# Building a Nanobody Interface on Sulfiredoxin

Target, sulfiredoxin from the willistoni subgroup of fruit flies: MDTVHSAGIAEIHNVPMSVIKRPIPSILDEKKVLSLIETIKQEETEDEVPPIDLLWITGSSGGNYFFSFGGCHRFEAYKRLNRETIKAKLVRSTLGDLYHYMGSSAPKHLE

Starting binder, a nanobody: QVQLVESGGGLVQAGGSLRLSCAASGITVSSYNMGWYRQAPGKERELVAGIFGSSGIPYYADSVKGRFTISRDNAKNTVYLQMNSLKPEDTAVYYCAAGSRSDTRNTYWGQGTQVTVSS

Co-folded model of the target and the binder:
Amino acid sequence: MDTVHSAGIAEIHNVPMSVIKRPIPSILDEKKVLSLIETIKQEETEDEVPPIDLLWITGSSGGNYFFSFGGCHRFEAYKRLNRETIKAKLVRSTLGDLYHYMGSSAPKHLE
Amino acid sequence: QVQLVESGGGLVQAGGSLRLSCAASGITVSSYNMGWYRQAPGKERELVAGIFGSSGIPYYADSVKGRFTISRDNAKNTVYLQMNSLKPEDTAVYYCAAGSRSDTRNTYWGQGTQVTVSS
């Protein structure tokens, strides 16, 4: 695979919720969360829930970090259901991408 | 039939090291999200480390980053957890887990191996 990174190629995984960082508080529509909970509870309709996007950043010492900014209703629904994992699309990202979302609150270094 | 068999647990002094092994059968470790979880008495089970199936990307709980390393040997169908700089708070039963990449509802669990870190 070329170093251009085949832009748009994403890794989809069931990611443990405990390793996902959501640094910006979510604004939630309770009715949407409850509707998603009902969809997720039914195995046949759960597959229709799209994966959330995660910014995947590799640190200077090889650590892997996963940040979520979108998908707040899906994330909240899985959280309330006490699910250990959530389907997520890992998007190779940088500290600069993180700065776009967090501004000066973004970490300056990840290891 | 899926089986996950942990080994390598034991008693070790703080600052010491242990290497846990999880031998898998009935599944191919490179096709599953393989992970290590731990549970101390009176606490909820928590993630320690994992490795995504085909991608091989490892991830760690914040409490173990820099001290623990997960790895796998696909030829032996085995997952390892190298635990260095052990602390008394690492004392727990450690479980190997296999989660499907496409199905969050089905997780296979091993029987667990006790790790005890004395001060």
């Amino acid at each position: 695979m070329d170093t251009v990174h085949s832009a748009g190629i994403a890794e989809i995984h069931n990611v443990p919720m405990s390793v996902i960082k959501r640094p910006i508080p979510s604004i939630l529509d309770e009715k949407k969360v409850l509707s998603l909970i009902e969809t997720i509870k039914q195995e046949e309709t759960e597959d229709e829930v799209p994966p959330i996007d995660l910014l995947w950043i590799t640190g200077s010492s090889g650590g892997n970090y996963f940040f979520s900014f979108g998908g707040c209703h899906r994330f909240e629904a899985y959280k309330r259901l006490n699910r250990e994992t959530i389907k997520a699309k890992l998007v190779r990202s940088t500290l600069g991408d993180l700065y776009h979302y967090m501004g000066s609150s973004a970490p300056k270094h990840l290891e | 039939q899926v089986q996950l068999v942990e080994s390598g647990g034991g008693l070790v002094q703080a600052g010491g090291s242990l290497r846990l092994s999880c031998a898998a059968s009935g599944i191919t470790v490179s096709s599953y999200n393989m992970g290590w979880y731990r549970q101390a008495p009176g606490k909820e089970r928590e993630l320690v480390a994992g490795i995504f199936g085909s991608s091989g990307i490892p991830y760690y709980a914040d409490s173990v980053k820099g001290r623990f390393t997960i790895s796998r040997d696909n030829a032996k169908n085995t997952v390892y957890l190298q635990m260095n700089s052990l602390k008394p708070e690492d004392t727990a039963v450690y479980y190997c887990a296999a989660g499907s990449r496409s199905d969050t509802r089905n997780t296979y669990w091993g029987q667990g191996t006790q790790v005890t870190v004395s001060s």

Sulfiredoxin is best known for repairing over-oxidized peroxiredoxins. The site considered here mixes greasy and charged surface. His13, Asn14, Pro16, Trp56, Asn64, Phe66 and Leu90 of the target form a largely hydrophobic floor with polar edges, while Glu43, Glu46, Arg83 and Glu84 supply charge around it.

The starting binder meets the floor mainly through CDR2, where Phe52, Ile57 and Tyr59 pack. Asn33 in CDR1 and the backbone of CDR3 bond to the target's Asn14. Arg105 in CDR3 reaches Glu46, and the framework residues Arg45 and Asp62 pair with Glu84 and Lys21.

The structures are modelled, and each change in binding is a prediction model's judgement of the interface, not a measurement. Each variant is compared with the parent, the best design so far.

## 1. N33Y, S55H, I57Y, Y59I

One would expect this variant to bind the target much more weakly than the parent, which is kept. In the parent, the Asn33 side chain bonds to the backbone of the target's Asn14, and Ser55 bonds to His13. Tyr33 packs on Pro16 and Thr85 instead, and His55 finds no lasting partner. Tyr57 keeps Trp56, gives up Asn64 and bonds to Arg92; Ile59 still packs on Pro16 and Phe66. Asp62 also loses its salt bridge with Lys21. The lost polar contacts probably outweigh the new ones, though the four mutations cannot be separated.

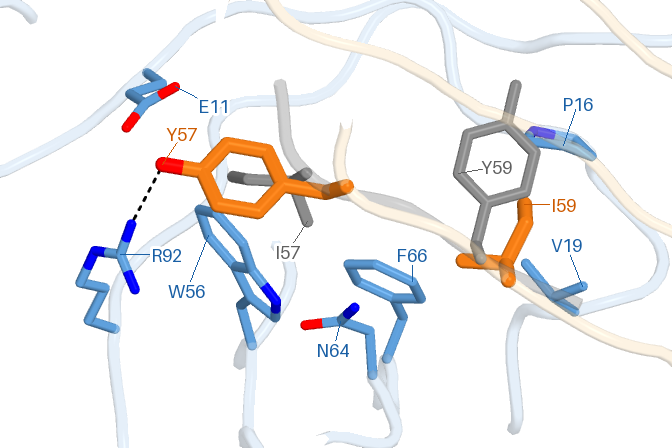
Close-up of I57Y and Y59I, with old side chains in gray, new ones in orange and target residues, including Trp56, Asn64, Phe66 and Arg92, in blue. Throughout, dashed lines are the polar contacts of just the one model drawn; the text follows the consensus of the predictions, so the two can differ.

## 2. F52M, R101I, S102H, R105K

If these mutations go ahead, the parent is predicted to remain the better binder by a wide margin, so it stays. Phe52 packs on His13, Val15, Pro16 and Leu90; Met52 keeps the first two and adds Phe66. Arg105 holds the backbone of Ile40 and Lys41 and pairs with Glu46, whereas Lys105 pairs with Glu43 and lies against Arg83. Residue 101 keeps its backbone bond to Asn14, and residue 102 makes only slight contact either way. Leu47 comes off Pro16, a plausible part of the cost.

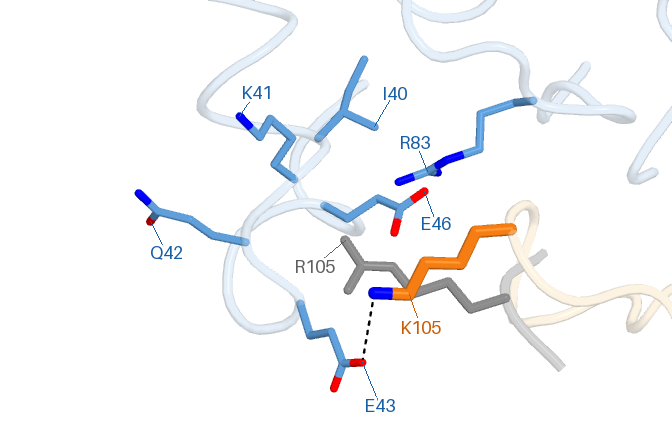
Close-up of R105K, with Ile40, Lys41, Glu43, Glu46 and Arg83 of the target.

## 3. F52H, I57F, R101L, R105Y

Together these mutations are predicted to make binding far weaker, and the parent is retained. At stake are Phe52's hydrophobic packing, Ile57's contact with Trp56 and Asn64, Arg101's backbone bond to Asn14, and Arg105's hold on Glu46. The variant's complex is not modelled with enough confidence to read its new contacts. One possible factor is that tyrosine at 105 has no positive charge to offer Glu46.

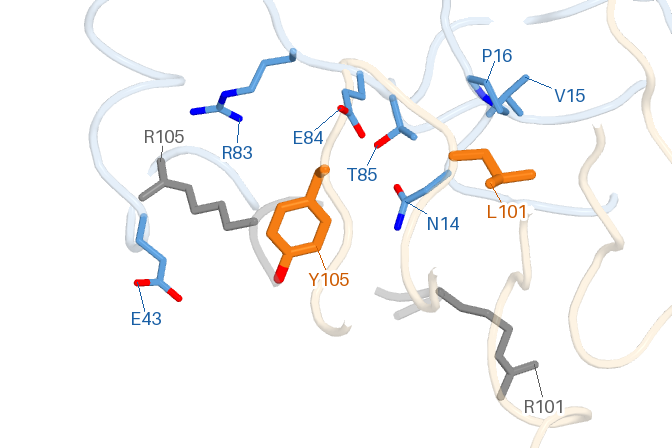
Close-up of R101L and R105Y, the variant laid onto the earlier design's pose, with Asn14, Glu43, Arg83 and Glu84 among the target residues.

## 4. S55D, S100P, S102F, T104S

Here is the predicted call for this set: binding is sharply down, and the parent carries on. Asp55 keeps the bond to His13 but sits near the target's Glu11. Pro100 loses the backbone bond to Asn14, Phe102 only grazes its surroundings, and Ser104 gives up threonine's packing on Asn14. Arg105, though unchanged, loses its salt bridge with Glu46. Repulsion between Asp55 and Glu11 may contribute to the drop.

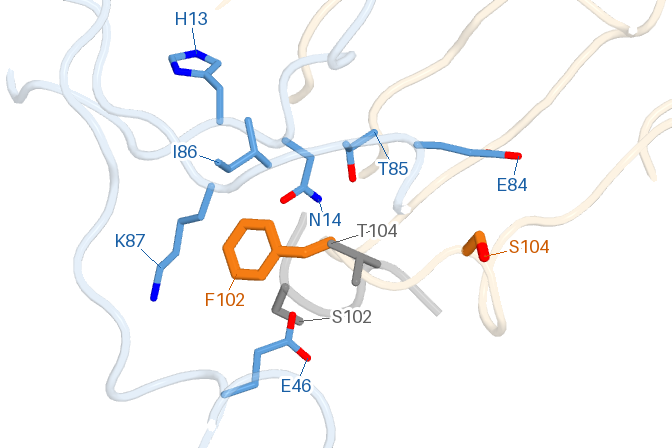
Close-up of S102F and T104S, the old binder laid onto the new pose, with Asn14, Glu46, Thr85 and Lys87 of the target.

## 5. N33M, F52W, R101Y, R105G

This variant's predicted affinity for the target decreases greatly, leaving the parent in place. Asn33 gives up a side chain that bonds to Asn14's backbone, Phe52 is exchanged for a larger aromatic, and Arg101 becomes tyrosine. Arg105 is cut back to glycine, which has no side chain to reach Glu46; that loss may matter. The new arrangement is too uncertain to say which contacts survive.

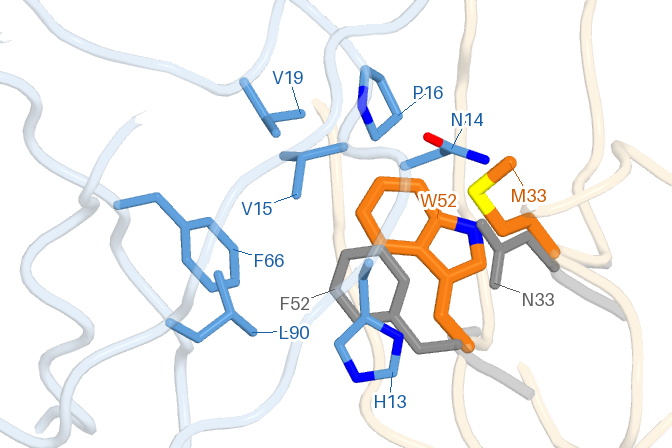
Close-up of N33M and F52W, the variant laid onto the earlier design's pose, with His13, Asn14, Pro16, Phe66 and Leu90 of the target.

## 6. I57L

One would expect the I57L variant to bind more weakly than the parent, which therefore stays. This mutation stands alone, so the effect belongs to it. Ile57 packs on Trp56 and Asn64 of the target; Leu57 keeps both and adds Phe66. Nearby, however, Phe52 loses Leu90 and Ser55 loses its bond to His13. Leucine is the same size but branches differently, which probably disturbs these neighbors.

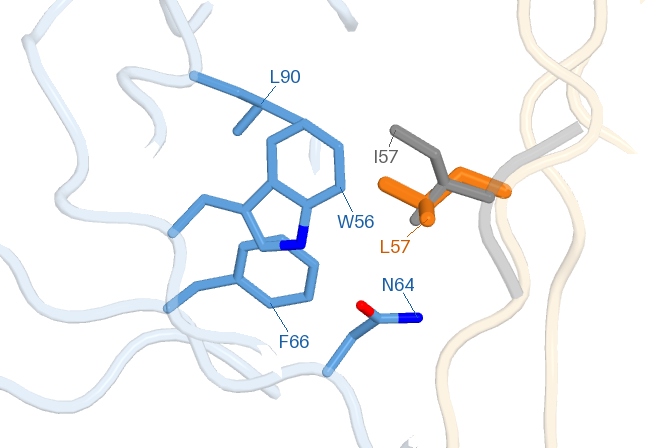
Close-up of I57L, with Trp56, Asn64, Phe66 and Leu90 of the target.

## 7. F52V, R101W, T104W, R105Y

If this set goes ahead, the parent is predicted to be much the better binder, and it is kept. Val52 offers less surface than phenylalanine to the hydrophobic floor. Two tryptophans replace Arg101 and Thr104, which both touch Asn14 in the parent, and Arg105 again loses its charge. So much added bulk in CDR3 may be hard to accommodate, but the model settles on no dependable placement that would show it.

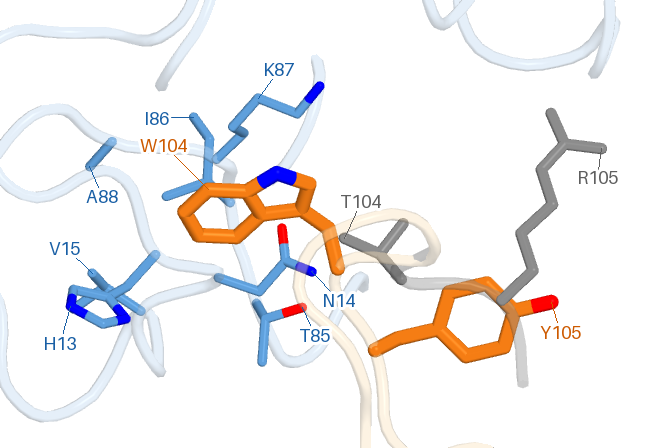
Close-up of T104W and R105Y, the variant laid onto the earlier design's pose, with Asn14, Thr85, Ile86 and Lys87 of the target.

## 8. G53K

G53K is predicted to make binding stronger, and the variant becomes the new parent. Gly53, in CDR2, has no lasting contact with the target, and Lys53 merely brushes His13. Elsewhere, Tyr37 gains contact with Glu84 and Arg101 pairs with Glu46, while Arg45 loses Glu84 and Thr104 leaves Asn14. The local contacts do not explain the gain; a general attraction between lysine's positive charge and nearby acidic surface is possible.

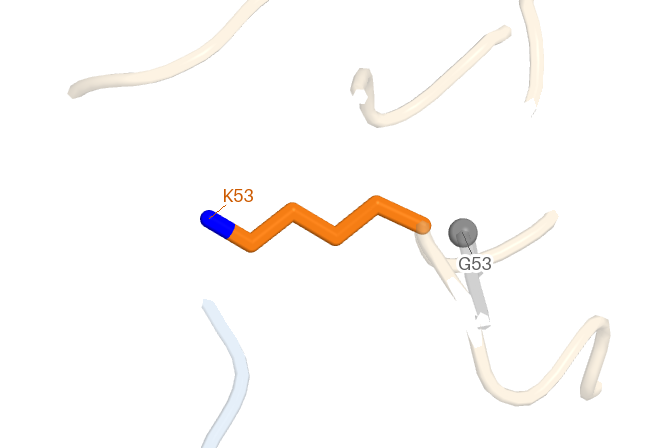
Close-up of G53K, with no target residue close enough to be drawn.

## 9. D103S

Here is the predicted call for D103S: binding is well down, and the parent holds. In the current parent, Asp103 in CDR3 forms a salt bridge with the target's Arg83. Ser103 instead bonds to Glu46, and its backbone bonds to Asn14. Tyr37, Phe52 and Ser55 each lose a contact as well. Since this is a single mutation, losing the opposite charge beside Arg83 is the likeliest reason.

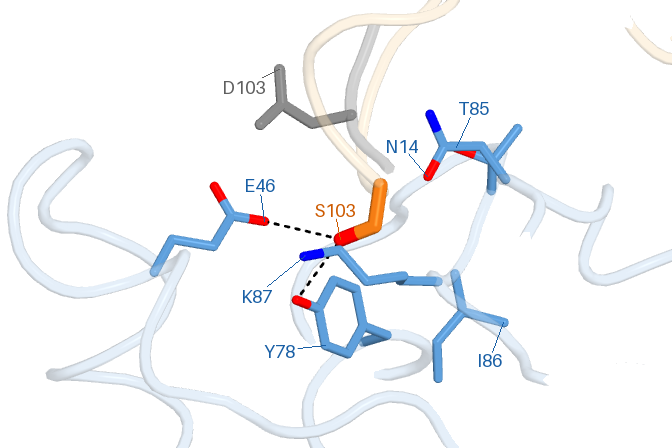
Close-up of D103S, the old binder laid onto the new pose, with Asn14, Glu46, Thr85 and Lys87 of the target.

## 10. K53R, S55K, Y59D, D103S

The predicted affinity of this variant decreases greatly, and the parent remains. Lys53 touches little, Ser55 bonds to His13, Tyr59 packs on Pro16 and Asp103 pairs with Arg83. D103S is already costly alone in this parent. Y59D also places a charge where a ring met a greasy proline, a likely further penalty. No trustworthy pose emerges to test that idea.

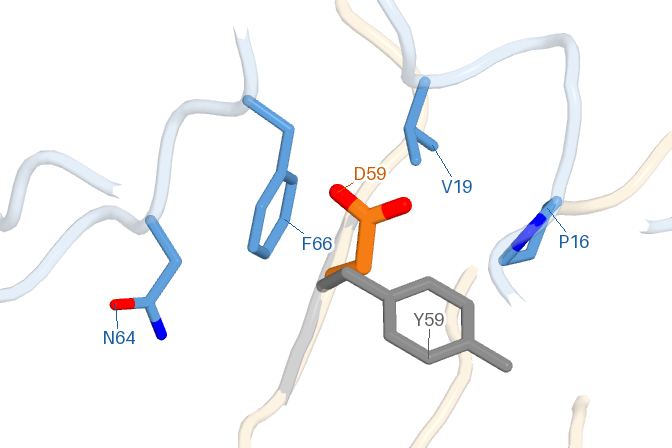
Close-up of Y59D, the variant laid onto the earlier design's pose, with Pro16, Val19, Asn64 and Phe66 of the target.

## 11. P58A, R101Y, D103S, R105K

One would expect this variant to bind more weakly than the parent, which is not replaced. Ala58 keeps the backbone bond to the target's Asn64. Tyr101 gives up arginine's salt bridges with Glu46 and Asp47, and Ser103 gives up the one with Arg83; both now bond to Asn14 through their backbones. Lys105 makes no lasting contact, where Arg105 only sat near the like-charged Arg83. The lost charge pairs probably account for some of the decline.

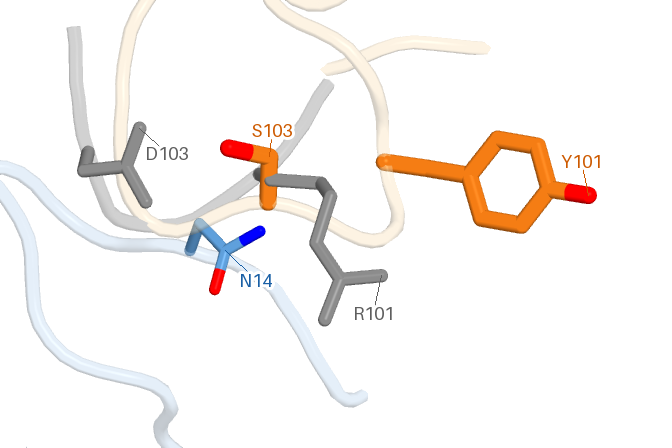
Close-up of R101Y and D103S, the old binder laid onto the new pose, with Asn14 of the target.

## 12. F52L

If F52L goes ahead, the parent is predicted to be by far the better binder, so it stays. Phe52 packs on His13, Val15, Pro16, Phe66 and Leu90 of the target. Leucine is also hydrophobic but smaller and not aromatic, so in this parent it may fill the patch less well. The variant's own contacts cannot be read with confidence.

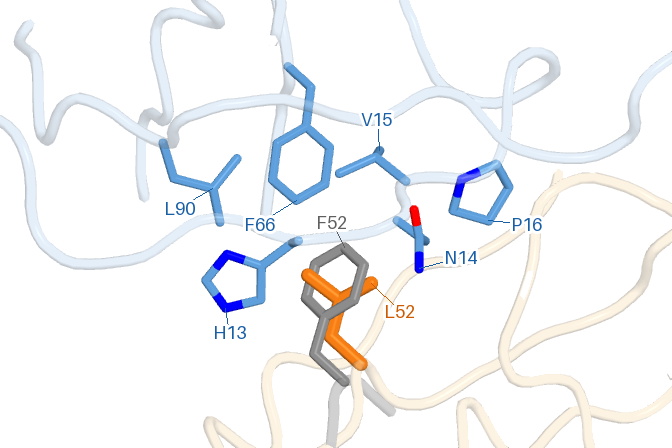
Close-up of F52L, with His13, Val15, Pro16, Phe66 and Leu90 of the target.

## 13. K53R, Y59L, D103M, R105W

This combination is predicted to make binding much weaker, and the parent is unchanged. Tyr59 loses its ring over Pro16, Arg105 becomes a bulky tryptophan, and K53R keeps the charge at a barely engaged position. Met103 cannot replace aspartate's salt bridge with Arg83, a probable contributor. The modelled interface is too unsure to divide the blame further.

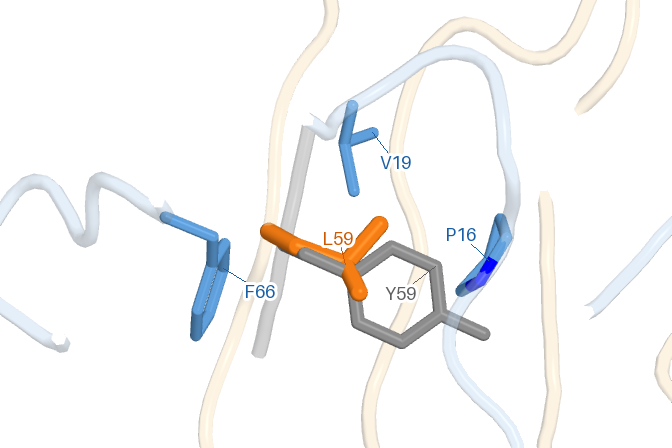
Close-up of Y59L, with Pro16, Val19 and Phe66 of the target.

## 14. R105K

Here is the predicted call for R105K: binding is about flat, and the parent is kept. In this parent, Arg105 does nothing more than sit near the target's Arg83, two positive charges together. Lys105 has no lasting contact. With no favorable contact to lose, the swap probably costs little.

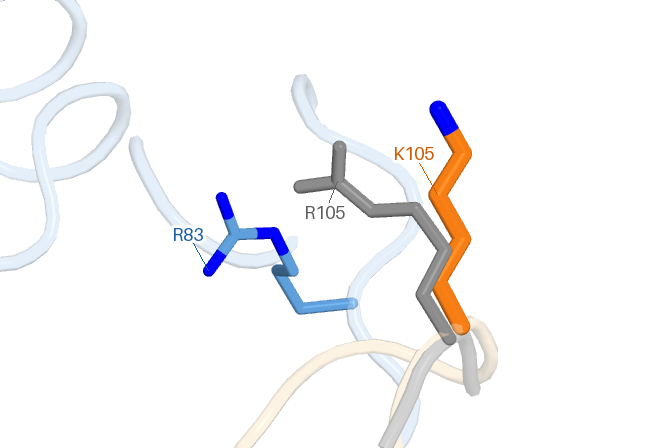
Close-up of R105K, with Arg83 of the target.

## 15. N33D, G99H, S102M, N106Y

The predicted affinity of this variant increases, and it becomes the new parent. Asp33 keeps its side-chain bond to the backbone of Asn14 and adds a bond to His13. His99 packs on Asn14 and Thr85, where glycine reached nothing. Met102 gives up serine's bonds to Glu46 and Arg83, and Tyr106 has no lasting contact yet. The pose shifts, bringing Lys53 onto Glu11 and the backbone of Ile12. The added polar contact at Asp33 may help, but the set shares the credit.

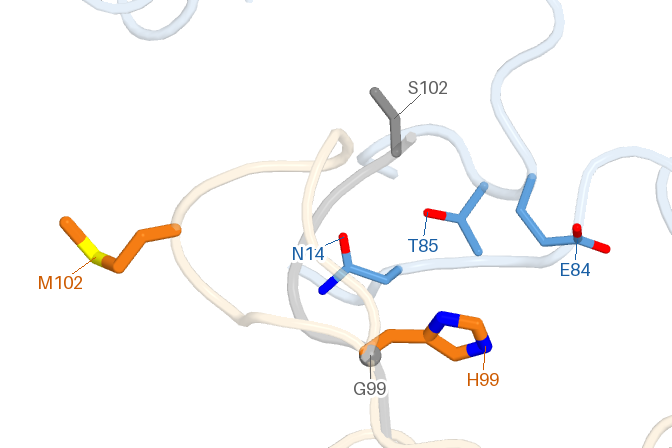
Close-up of G99H and S102M, the old binder laid onto the new pose, with Asn14, Glu84 and Thr85 of the target.

## 16. F52L, S54N, S100H, T104P

One would expect this variant to bind about as tightly as the parent, which stays. Leu52 keeps only His13 from phenylalanine's contacts. Asn54 nearly loses serine's bond to Glu11, while His100 retains the backbone bond to Asn14. Pro104 lacks the hydroxyl with which threonine can bond to Glu46 and Arg83, though it packs on Glu46 and Lys87. Lys53 gains His13, but the contacts do not fully explain why binding holds level.

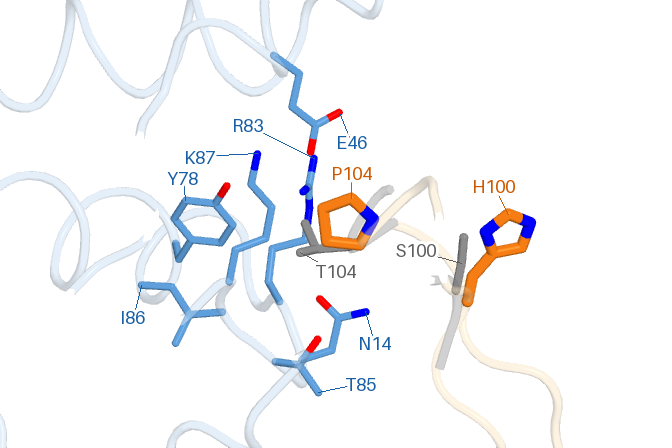
Close-up of S100H and T104P, with Asn14, Glu46, Arg83 and Lys87 of the target.

## 17. S31T, F52L, D103S, R105K

If these mutations go ahead, the parent is predicted to be outperformed, so this variant takes its place. Thr31, like Ser31, touches nothing lasting. Leu52 keeps His13 and Leu90. In the shifted pose, Asp103 sits near Glu43 and Glu46, like charges together; Ser103 bonds to Glu46 instead. Relief of that repulsion is a plausible reason for the gain. Lys105 gives up arginine's salt bridge with Glu46 but packs on Arg83, and Thr104 adds a backbone bond to Glu46.

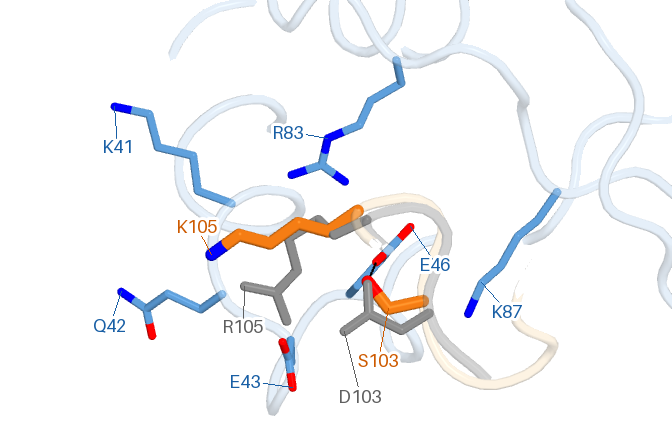
Close-up of D103S and R105K, with Lys41, Glu43, Glu46 and Arg83 of the target.

## 18. L52F, K53G, M102R, Y106N

This set is predicted to make binding weaker, and the parent stands. Phe52 regains Val15 and Phe66, but Gly53 loses lysine's packing on Glu11 and His13 and its bond to Ile12's backbone. Arg102 drops methionine's backbone bond to Lys87. Asn106 loses the bond and packing that Tyr106 makes with Glu43. The extra packing at 52 probably does not repay those losses.

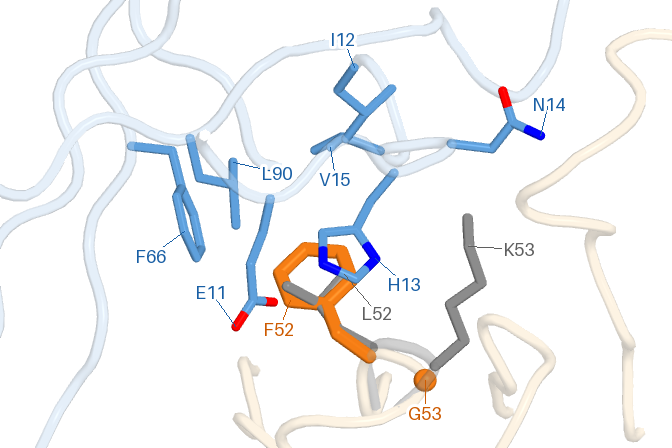
Close-up of L52F and K53G, with Glu11, Ile12, His13, Val15 and Phe66 of the target.

## The best design

The overall best is the variant with S31T, F52L, D103S and R105K, built on the earlier gains. It is predicted to bind far more tightly than the starting binder.

Final binder: QVQLVESGGGLVQAGGSLRLSCAASGITVSTYDMGWYRQAPGKERELVAGILKSSGIPYYADSVKGRFTISRDNAKNTVYLQMNSLKPEDTAVYYCAAHSRMSTKYTYWGQGTQVTVSS

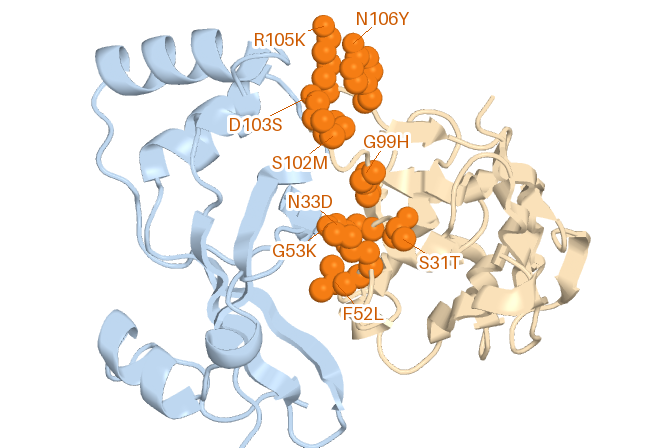
The whole final complex, with the target in pale blue, the binder in pale orange and the side chains that differ from the start as orange spheres.

## What this target wants from a binder

The predictions favor a hydrophobic CDR2 center. Position 57 suits isoleucine: leucine alone is weaker. Position 59 keeps tyrosine, on Pro16, Val19 and Phe66; isoleucine, aspartate and leucine appear only in losing sets. Position 52 needs a hydrophobic side chain, but the choice depends on context: leucine fails alone in one parent and belongs to a winning set in a later one.

Around that center, polar and charged partners matter. Lysine at 53 helps on its own and later reaches Glu11 and Ile12. Aspartate at 33 suits His13 and Asn14, although it arrived with other mutations. Thr104 and Tyr106 engage Glu46 and Glu43 in the final model, while Arg45 and Asp62 hold Glu84 and Lys21 from the framework.

Position 103 teaches the most. Aspartate is favored when it faces Arg83, while serine appears better suited beside Glu43 and Glu46. At 105, lysine can stand in for arginine when arginine has no favorable contact; tyrosine, glycine and tryptophan occur only in losing sets.

The predictions advise against negative charge beside the target's glutamates, charge on the greasy floor, and several bulky replacements at once. They also favor rechecking a position whenever the pose shifts, because its neighbors may have changed.